The nanobody covered a patch of strands on the peptidase C-terminal archaeal/bacterial domain-containing protein from an Acidobacteriota bacterium. One strand presented a hydrophobic run of leucine, valine and methionine before leading into a loop bearing an aspartate.

Target sequence: MRRLTLPLAGLLCALGAAACGSSLLSQIPTAPSSSPKTDTFAGQLTTNGGTSFSFTTVASGPVKATLTDVGGGVAIGFSLGTWDGTTCHLVMANDAAVAGAVLSGTASSAGTYCVRVYDPSPSTVTDAVSYSVNVEYPGPKT

Starting nanobody: EVQLVESGGGVVQPGGSLRLSCVASRIDFSSSSMAWYRQTPGNQRDWLATIFSTGVKFYADSVKGRFTVSRDNAKNTVYLQMNSLRPEDTALYYCRDNNTGYWGQGTLVTVSS

This is the structural model for those sequences.
């Protein structure tokens, strides 16, 4: 008695094997050209003062700046811009930012950008005010 | 004294288009960075777009691909072309001179069927 039972391997890829292969390859993500990086900036803001902090992106991608803390519940100026080596050229601003305020957008190219905190007009800073800022941006691969 | 005057607001149906204008006076417009914001009642002004004197442009993600900022330095005018308008685009639209921090008075856009 012959007991030749063939286990049916469920290979059902017909002559569409190229389509199956192409679909699998198109689903594989390419390696990212950058990694998310977070910089933290902190200091004190004086009356009529302003301070800029630069950061350098290595690719286009999302930029998110968060004013994480402001002393005394004071509303201050908070802005995002482009950095030329000396000046933060304004892209967007919130002139009445409190702790938790967010500025976000997409940088269209790699470049040097900045966040700025400032005493707005009219002034809200009567003494030194502490602050902390987080910035998330496309940074170098780690 | 700096003056910024927005115009071109109105009522449009969803999917429609509007072109806003902002005419600036008493500024060095050719060297100014100009921006558009919008505001709904009870909310802070939301940034939409910025155009630098060099022609470099930035857009908020909420309007990228639908809105286009442009400028005409000979007319001291910045424009916002708004396409594919949605009911959530209903707001008071402001221009700002980023160099001086001055705002216009705003122009109302209503997107409603």
């Amino acid at each position: 008695m012959r007991r030749l039972t063939l286990p049916l391997a469920g290979l059902l890829c017909a002559l569409g094997a190229a389509a199956c292969g192409s679909s699998l390859l198109s689903q594989i993500p390419t390696a990212p050209s950058s990694s998310p990086k977070t910089d933290t900036f902190a200091g004190q803001l004086t009356t009529n003062g302003g301070t800029s902090f630069s950061f350098t992106t290595v690719a286009s991608g999302p930029v998110k700046a968060t004013l994480t803390d402001v002393g005394g519940g004071v509303a201050i100026g908070f802005s995002l811009g482009t950095w030329d080596g000396t000046t933060c050229h304004l892209v967007m601003a919130n002139d009445a930012a409190v702790a938790g305020a967010v500025l976000s957008g997409t940088a269209s190219s790699a470049g040097t950008y900045c966040v700025r905190v400032y005493d707005p007009s009219p002034s809200t800073v009567t003494d030194a005010v502490s602050y902390s800022v987080n910035v998330e941006y496309p940074g170098p691969k780690t | 004294e700096v003056q910024l005057v927005e115009s071109g607001g109105g009522v449009v149906q969803p999917g429609g288009s509007l072109r806003l204008s902002c005419v600036a006076s008493r500024i060095d417009f050719s060297s100014s960075s100009m921006a558009w914001y919008r505001q709904t009642p009870g909310n802070q002004r939301d940034w939409l777009a910025t155009i630098f004197s060099t022609g470099v442009k930035f857009y908020a993600d909420s309007v990228k691909g639908r809105f286009t900022v442009s400028r005409d330095n000979a007319k001291n005018t910045v424009y916002l072309q708004m396409n594919s308008l949605r009911p959530e685009d209903t707001a008071l639209y402001y221009c700002r001179d980023n160099n001086t921090g001055y705002w216009g008075q705003g122009t109302l856009v209503t997107v409603s069927s």

Numbering is sequential along each chain, not by an antibody scheme. All structures and binding outcomes here were computed, not measured. Each mutant was built on the best design so far, the reference, and compared with it.

## T50L

The T50L substitution in CDR2 severely compromised predicted affinity. The threonine had packed against target V91 and hydrogen-bonded to its backbone. Leucine is bulkier and cannot make that bond, which may explain why no reliable complex emerged.

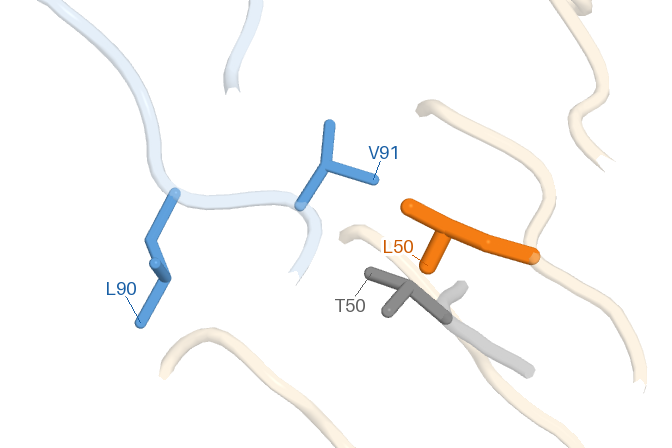
T50L beside target L90 and V91, with the old side chain gray, the new one orange and target residues blue. Here and below, any dashes link polar atoms that lie close in one sampled model; the description keeps to bonds found in a majority of the models.

## R96H

Given R96H, the binder was expected to bind far worse. This CDR3 arginine had formed a salt bridge with target D95. Histidine, shorter and mostly neutral, probably could not replace it, and the binder's placement became uncertain.

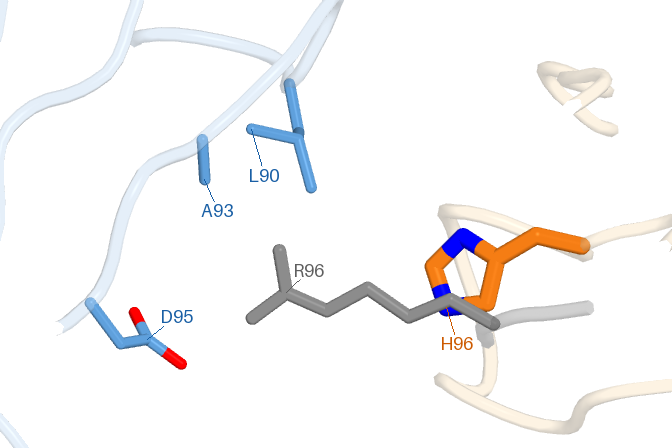
R96H with target L90, A93 and D95.

## N98F

In the N98F mutant, modelled binding was much weaker than in the reference. The CDR3 asparagine had rested against target L90 and hydrogen-bonded to its backbone. No convincing pose remained, suggesting that a rigid, nonpolar ring suited this strand edge poorly.

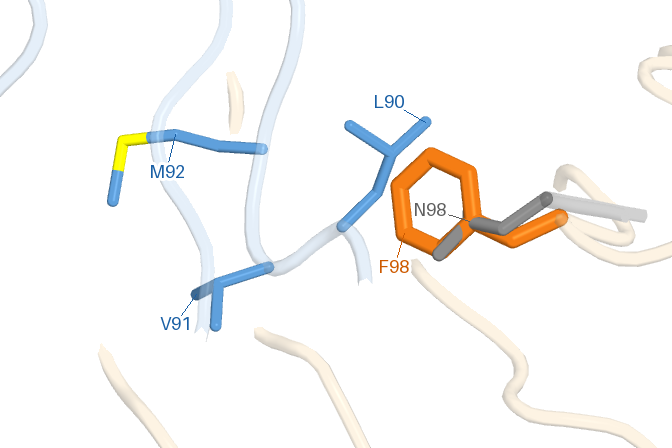
N98F with target L90, V91 and M92.

## F58E and R96I

Together, F58E and R96I sharply reduced predicted affinity. A charge replaced the CDR2 ring that had covered target T82, V91 and Y113, while isoleucine could not pair with target D95. Either change could have cost the binder its defined pose.

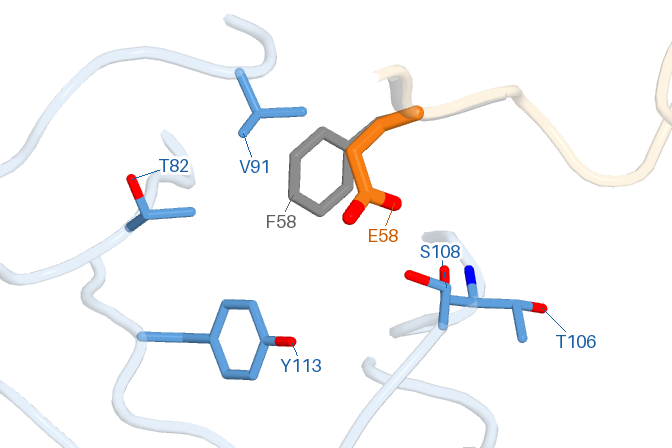
F58E, overlaid on the earlier pose, with target T82, V91, T106, S108 and Y113.

## N98I

With N98I, the binder was predicted to bind much worse. Isoleucine might seem a natural neighbour for target L90, but it offers that residue's backbone no hydrogen bond, and its branched shape may have fitted badly. The mutant found no dependable placement.

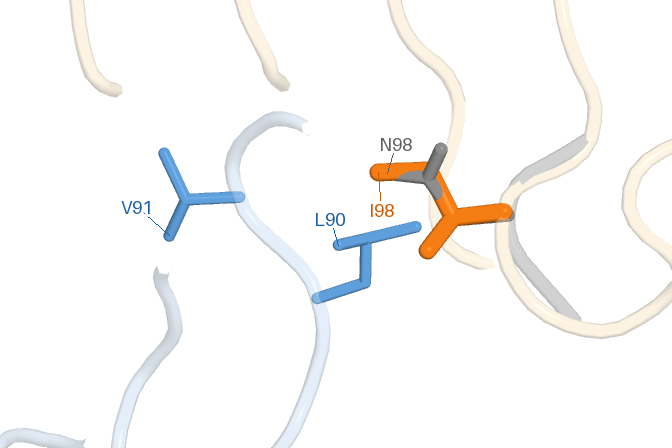
N98I, overlaid on the earlier pose, with target L90 and V91.

## F52Y

In the F52Y mutant, computed binding was far weaker. This CDR2 phenylalanine had nestled among target T82, H89, L90 and V91. One added hydroxyl left the complex poorly defined, perhaps because the site had neither room nor a partner for it.

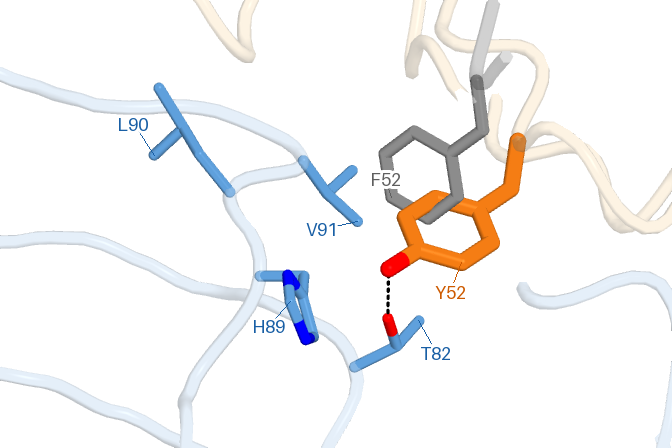
F52Y with target T82, H89, L90 and V91.

## F52Y and N98L

Combining F52Y with N98L greatly lowered predicted affinity. Leucine removed the amide that had bonded to the backbone of target L90, and no credible pose emerged. Since F52Y had done similar damage alone, leucine's share could not be judged.

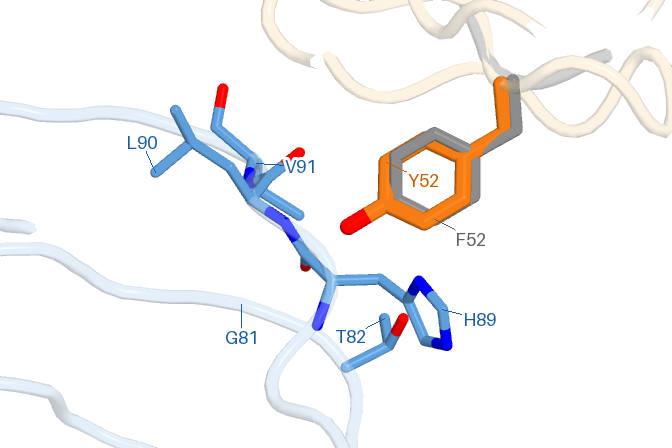
F52Y, overlaid on the earlier pose, with target G81, T82, H89, L90 and V91.

## F58Y and R96Y

Given F58Y and R96Y, the binder was expected to bind far less well. Position 58, previously against target T82, V91 and Y113, stayed aromatic, but position 96 lost the charge facing target D95. That loss seemed the likelier cause, though there was no trustworthy complex to inspect.

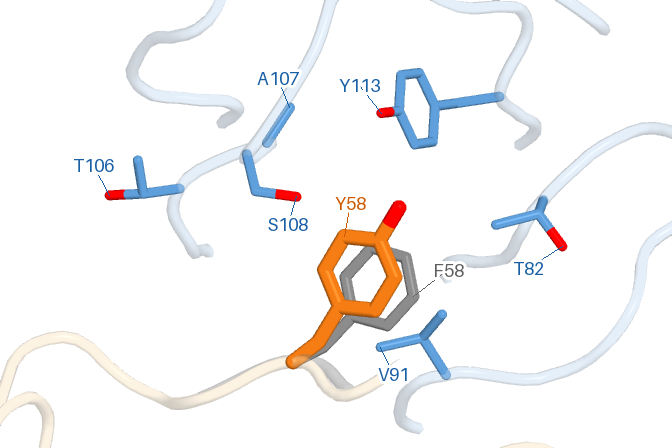
F58Y, overlaid on the earlier pose, with target T82, V91, T106, A107, S108 and Y113.

## S33T

In the S33T mutant, predicted binding was stronger, and it became the reference. This CDR1 residue only grazed target L90 before and after. Elsewhere, binder W103 gained a hydrogen bond to target D95, and binder F52 left target T82, so the added methyl may have acted indirectly.

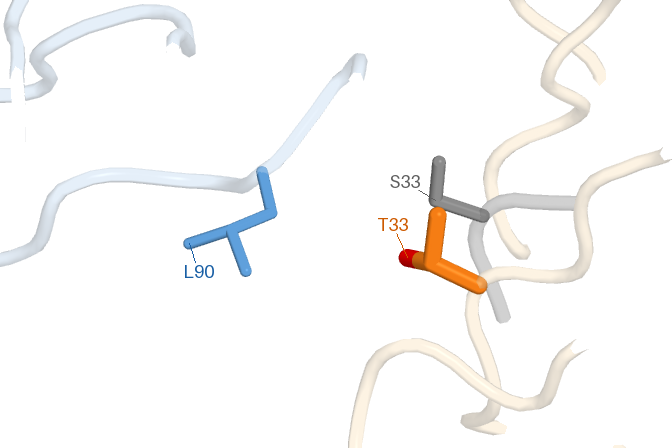
S33T with target L90.

## K57T

The K57T substitution in CDR2 compromised predicted affinity. Lysine had made no lasting contact, and threonine merely brushed target S108. Binder F52 regained target T82, but binder W103 lost its bond to target D95, a reversal that may account for the decline.

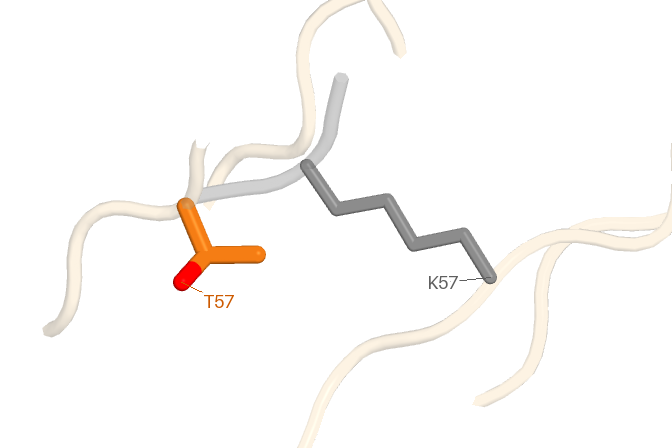
K57T, with no target residue close enough to draw.

## N99R

With N99R, the binder was expected to bind worse. Neither residue at this CDR3 position steadily touched the target, yet the pose shifted. Binder W47, F52 and K57 picked up contacts with target G105, T82 and S108, respectively. These apparently did not offset losing the hydrogen bonds from binder Y37 and D61 to target A93 and T106, and binder F58's packing against target T82.

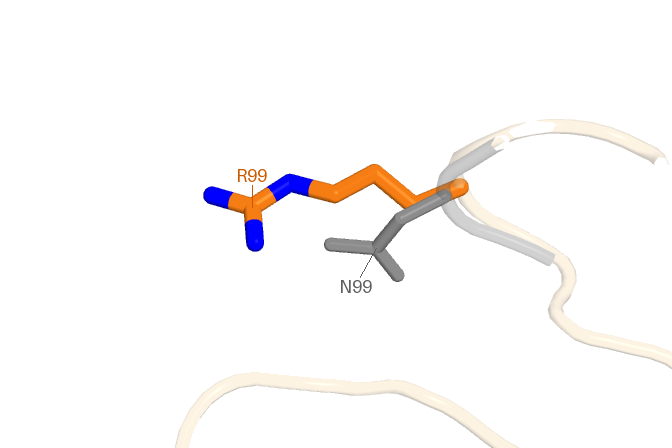
N99R, with the old binder overlaid on the new pose and no target residue near enough to draw.

## F52H and N98M

In the mutant carrying F52H and N98M, modelled binding was weaker. Position 52 exchanged target H89 and V91 for T82. The flexible methionine lay along target L90, V91 and M92 but gave up asparagine's backbone hydrogen bond. The binder shifted, its K64 replacing its D61 at target T106 and its W103 releasing target D95. Neither substitution could be blamed alone.

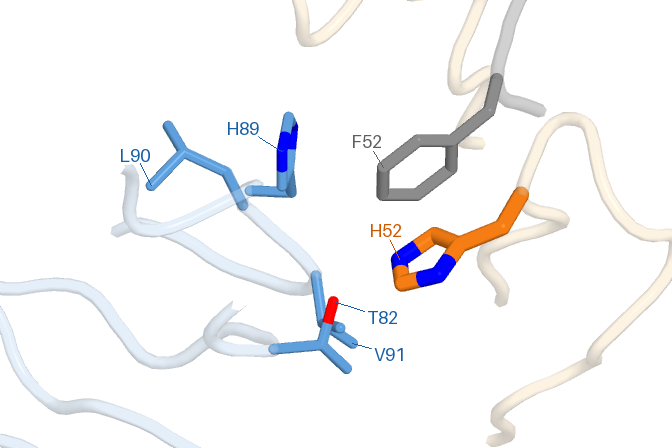
F52H with target T82, H89, L90 and V91.

## F58Y

On its own, F58Y boosted predicted affinity and joined S33T in the reference. Tyrosine stayed against target V91 but lost target T82, so the contacts did not explain the gain. The result pointed to R96Y as the liability in the earlier pairing, although that background had lacked S33T.

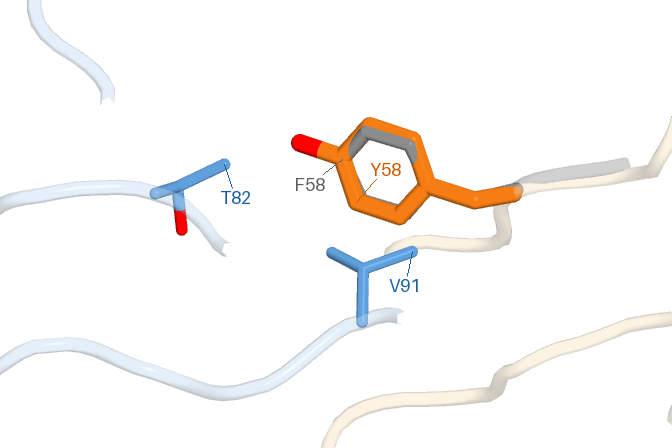
F58Y with target T82 and V91.

## K57T beside Y58

Given K57T on this new background, the binder was predicted to bind about as well as the reference, which was retained. Neither lysine nor threonine held a steady contact. The earlier penalty apparently depended on context.

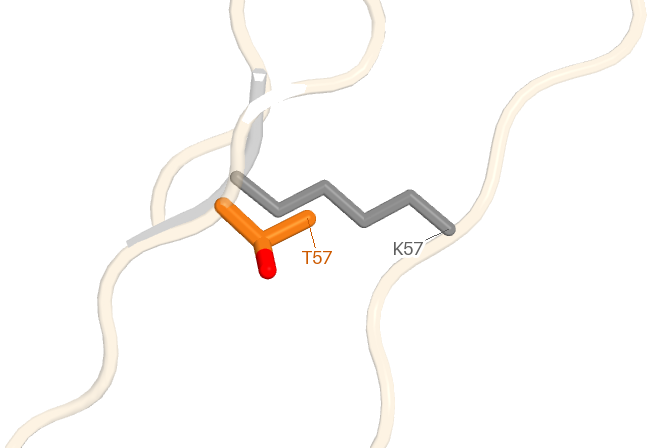
K57T, with no target residue within drawing distance.

## T33I and Y58F

In the mutant carrying T33I and Y58F, computed binding was stronger, and both were carried forward. Where threonine had skimmed target L90, isoleucine packed against target H89, while the restored phenylalanine covered target T82 as well as V91. Binder N98 gained a hydrogen bond to the backbone of target V91, and binder F52 lost contact with target L90. This comparison did not separate the two substitutions.

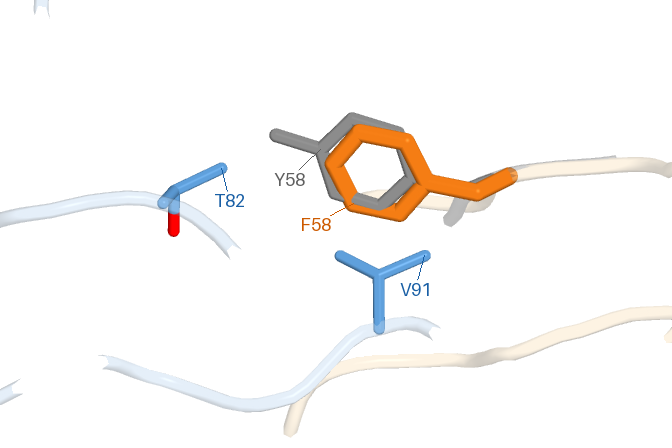
Y58F with target T82 and V91.

## I33E and T50S

The I33E and T50S pair drastically cut predicted affinity, leaving no reliable pose. Glutamate put a charge where isoleucine had met target H89. Serine kept a hydroxyl but lacked the methyl that had presumably helped threonine pack against target V91. Either could have been responsible.

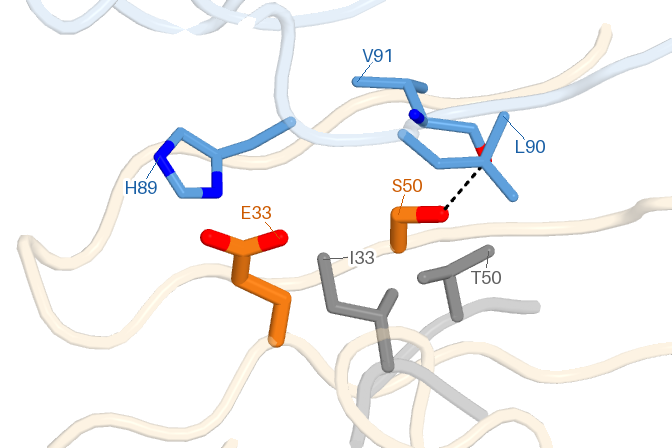
T50S and I33E with target H89, L90 and V91.

## T50I and N98F

With T50I and N98F, the binder was expected to bind far worse. Both removed polar groups that had bonded to the target backbone at V91 and, for the asparagine, L90. The complex became uncertain, but N98F alone had already caused that, so isoleucine's effect remained unknown.

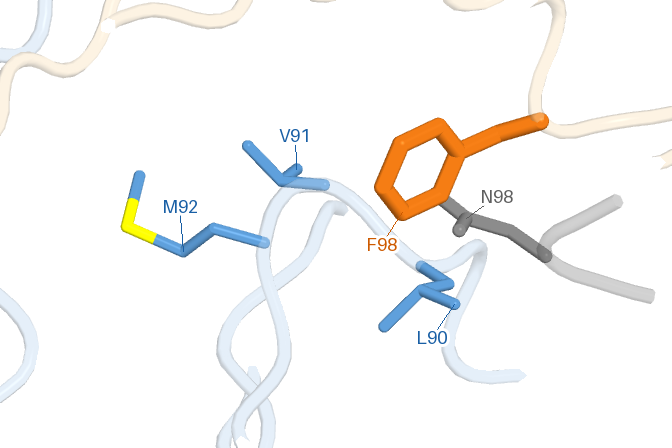
N98F with target L90, V91 and M92.

## What the target asked of a binder

The best design was the mutant produced by T33I and Y58F. Because position 58 had reverted, it differed from the start only by S33I, yet its predicted binding was far stronger and its interface was confidently modelled.

Final nanobody: EVQLVESGGGVVQPGGSLRLSCVASRIDFSSSIMAWYRQTPGNQRDWLATIFSTGVKFYADSVKGRFTVSRDNAKNTVYLQMNSLRPEDTALYYCRDNNTGYWGQGTLVTVSS

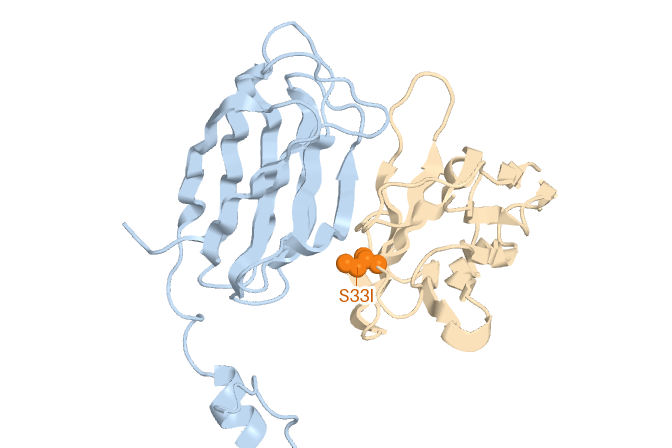
The whole final complex, with the target pale blue, the binder pale orange and the S33I side chain as orange spheres.

The predictions favored a binder that hydrogen-bonded to the backbone of the target strand from H89 to A93 while covering its side chains. That meant compact polar residues at binder T50 and N98, supported by framework Y37 and W47, which were never varied. Around them, the binder did best with hydrophobic isoleucine at 33, phenylalanine at 52 and an aromatic ring at 58, where tyrosine also served. Target D95 was best met by binder R96, with a further hydrogen bond from W103.

The predictions disfavored nonpolar replacements at binder positions 50 and 98, loss of the arginine at 96, tyrosine at 52 and arginine at 99. Glutamate at 33 or 58 also looked best avoided, though each was tested only alongside another substitution.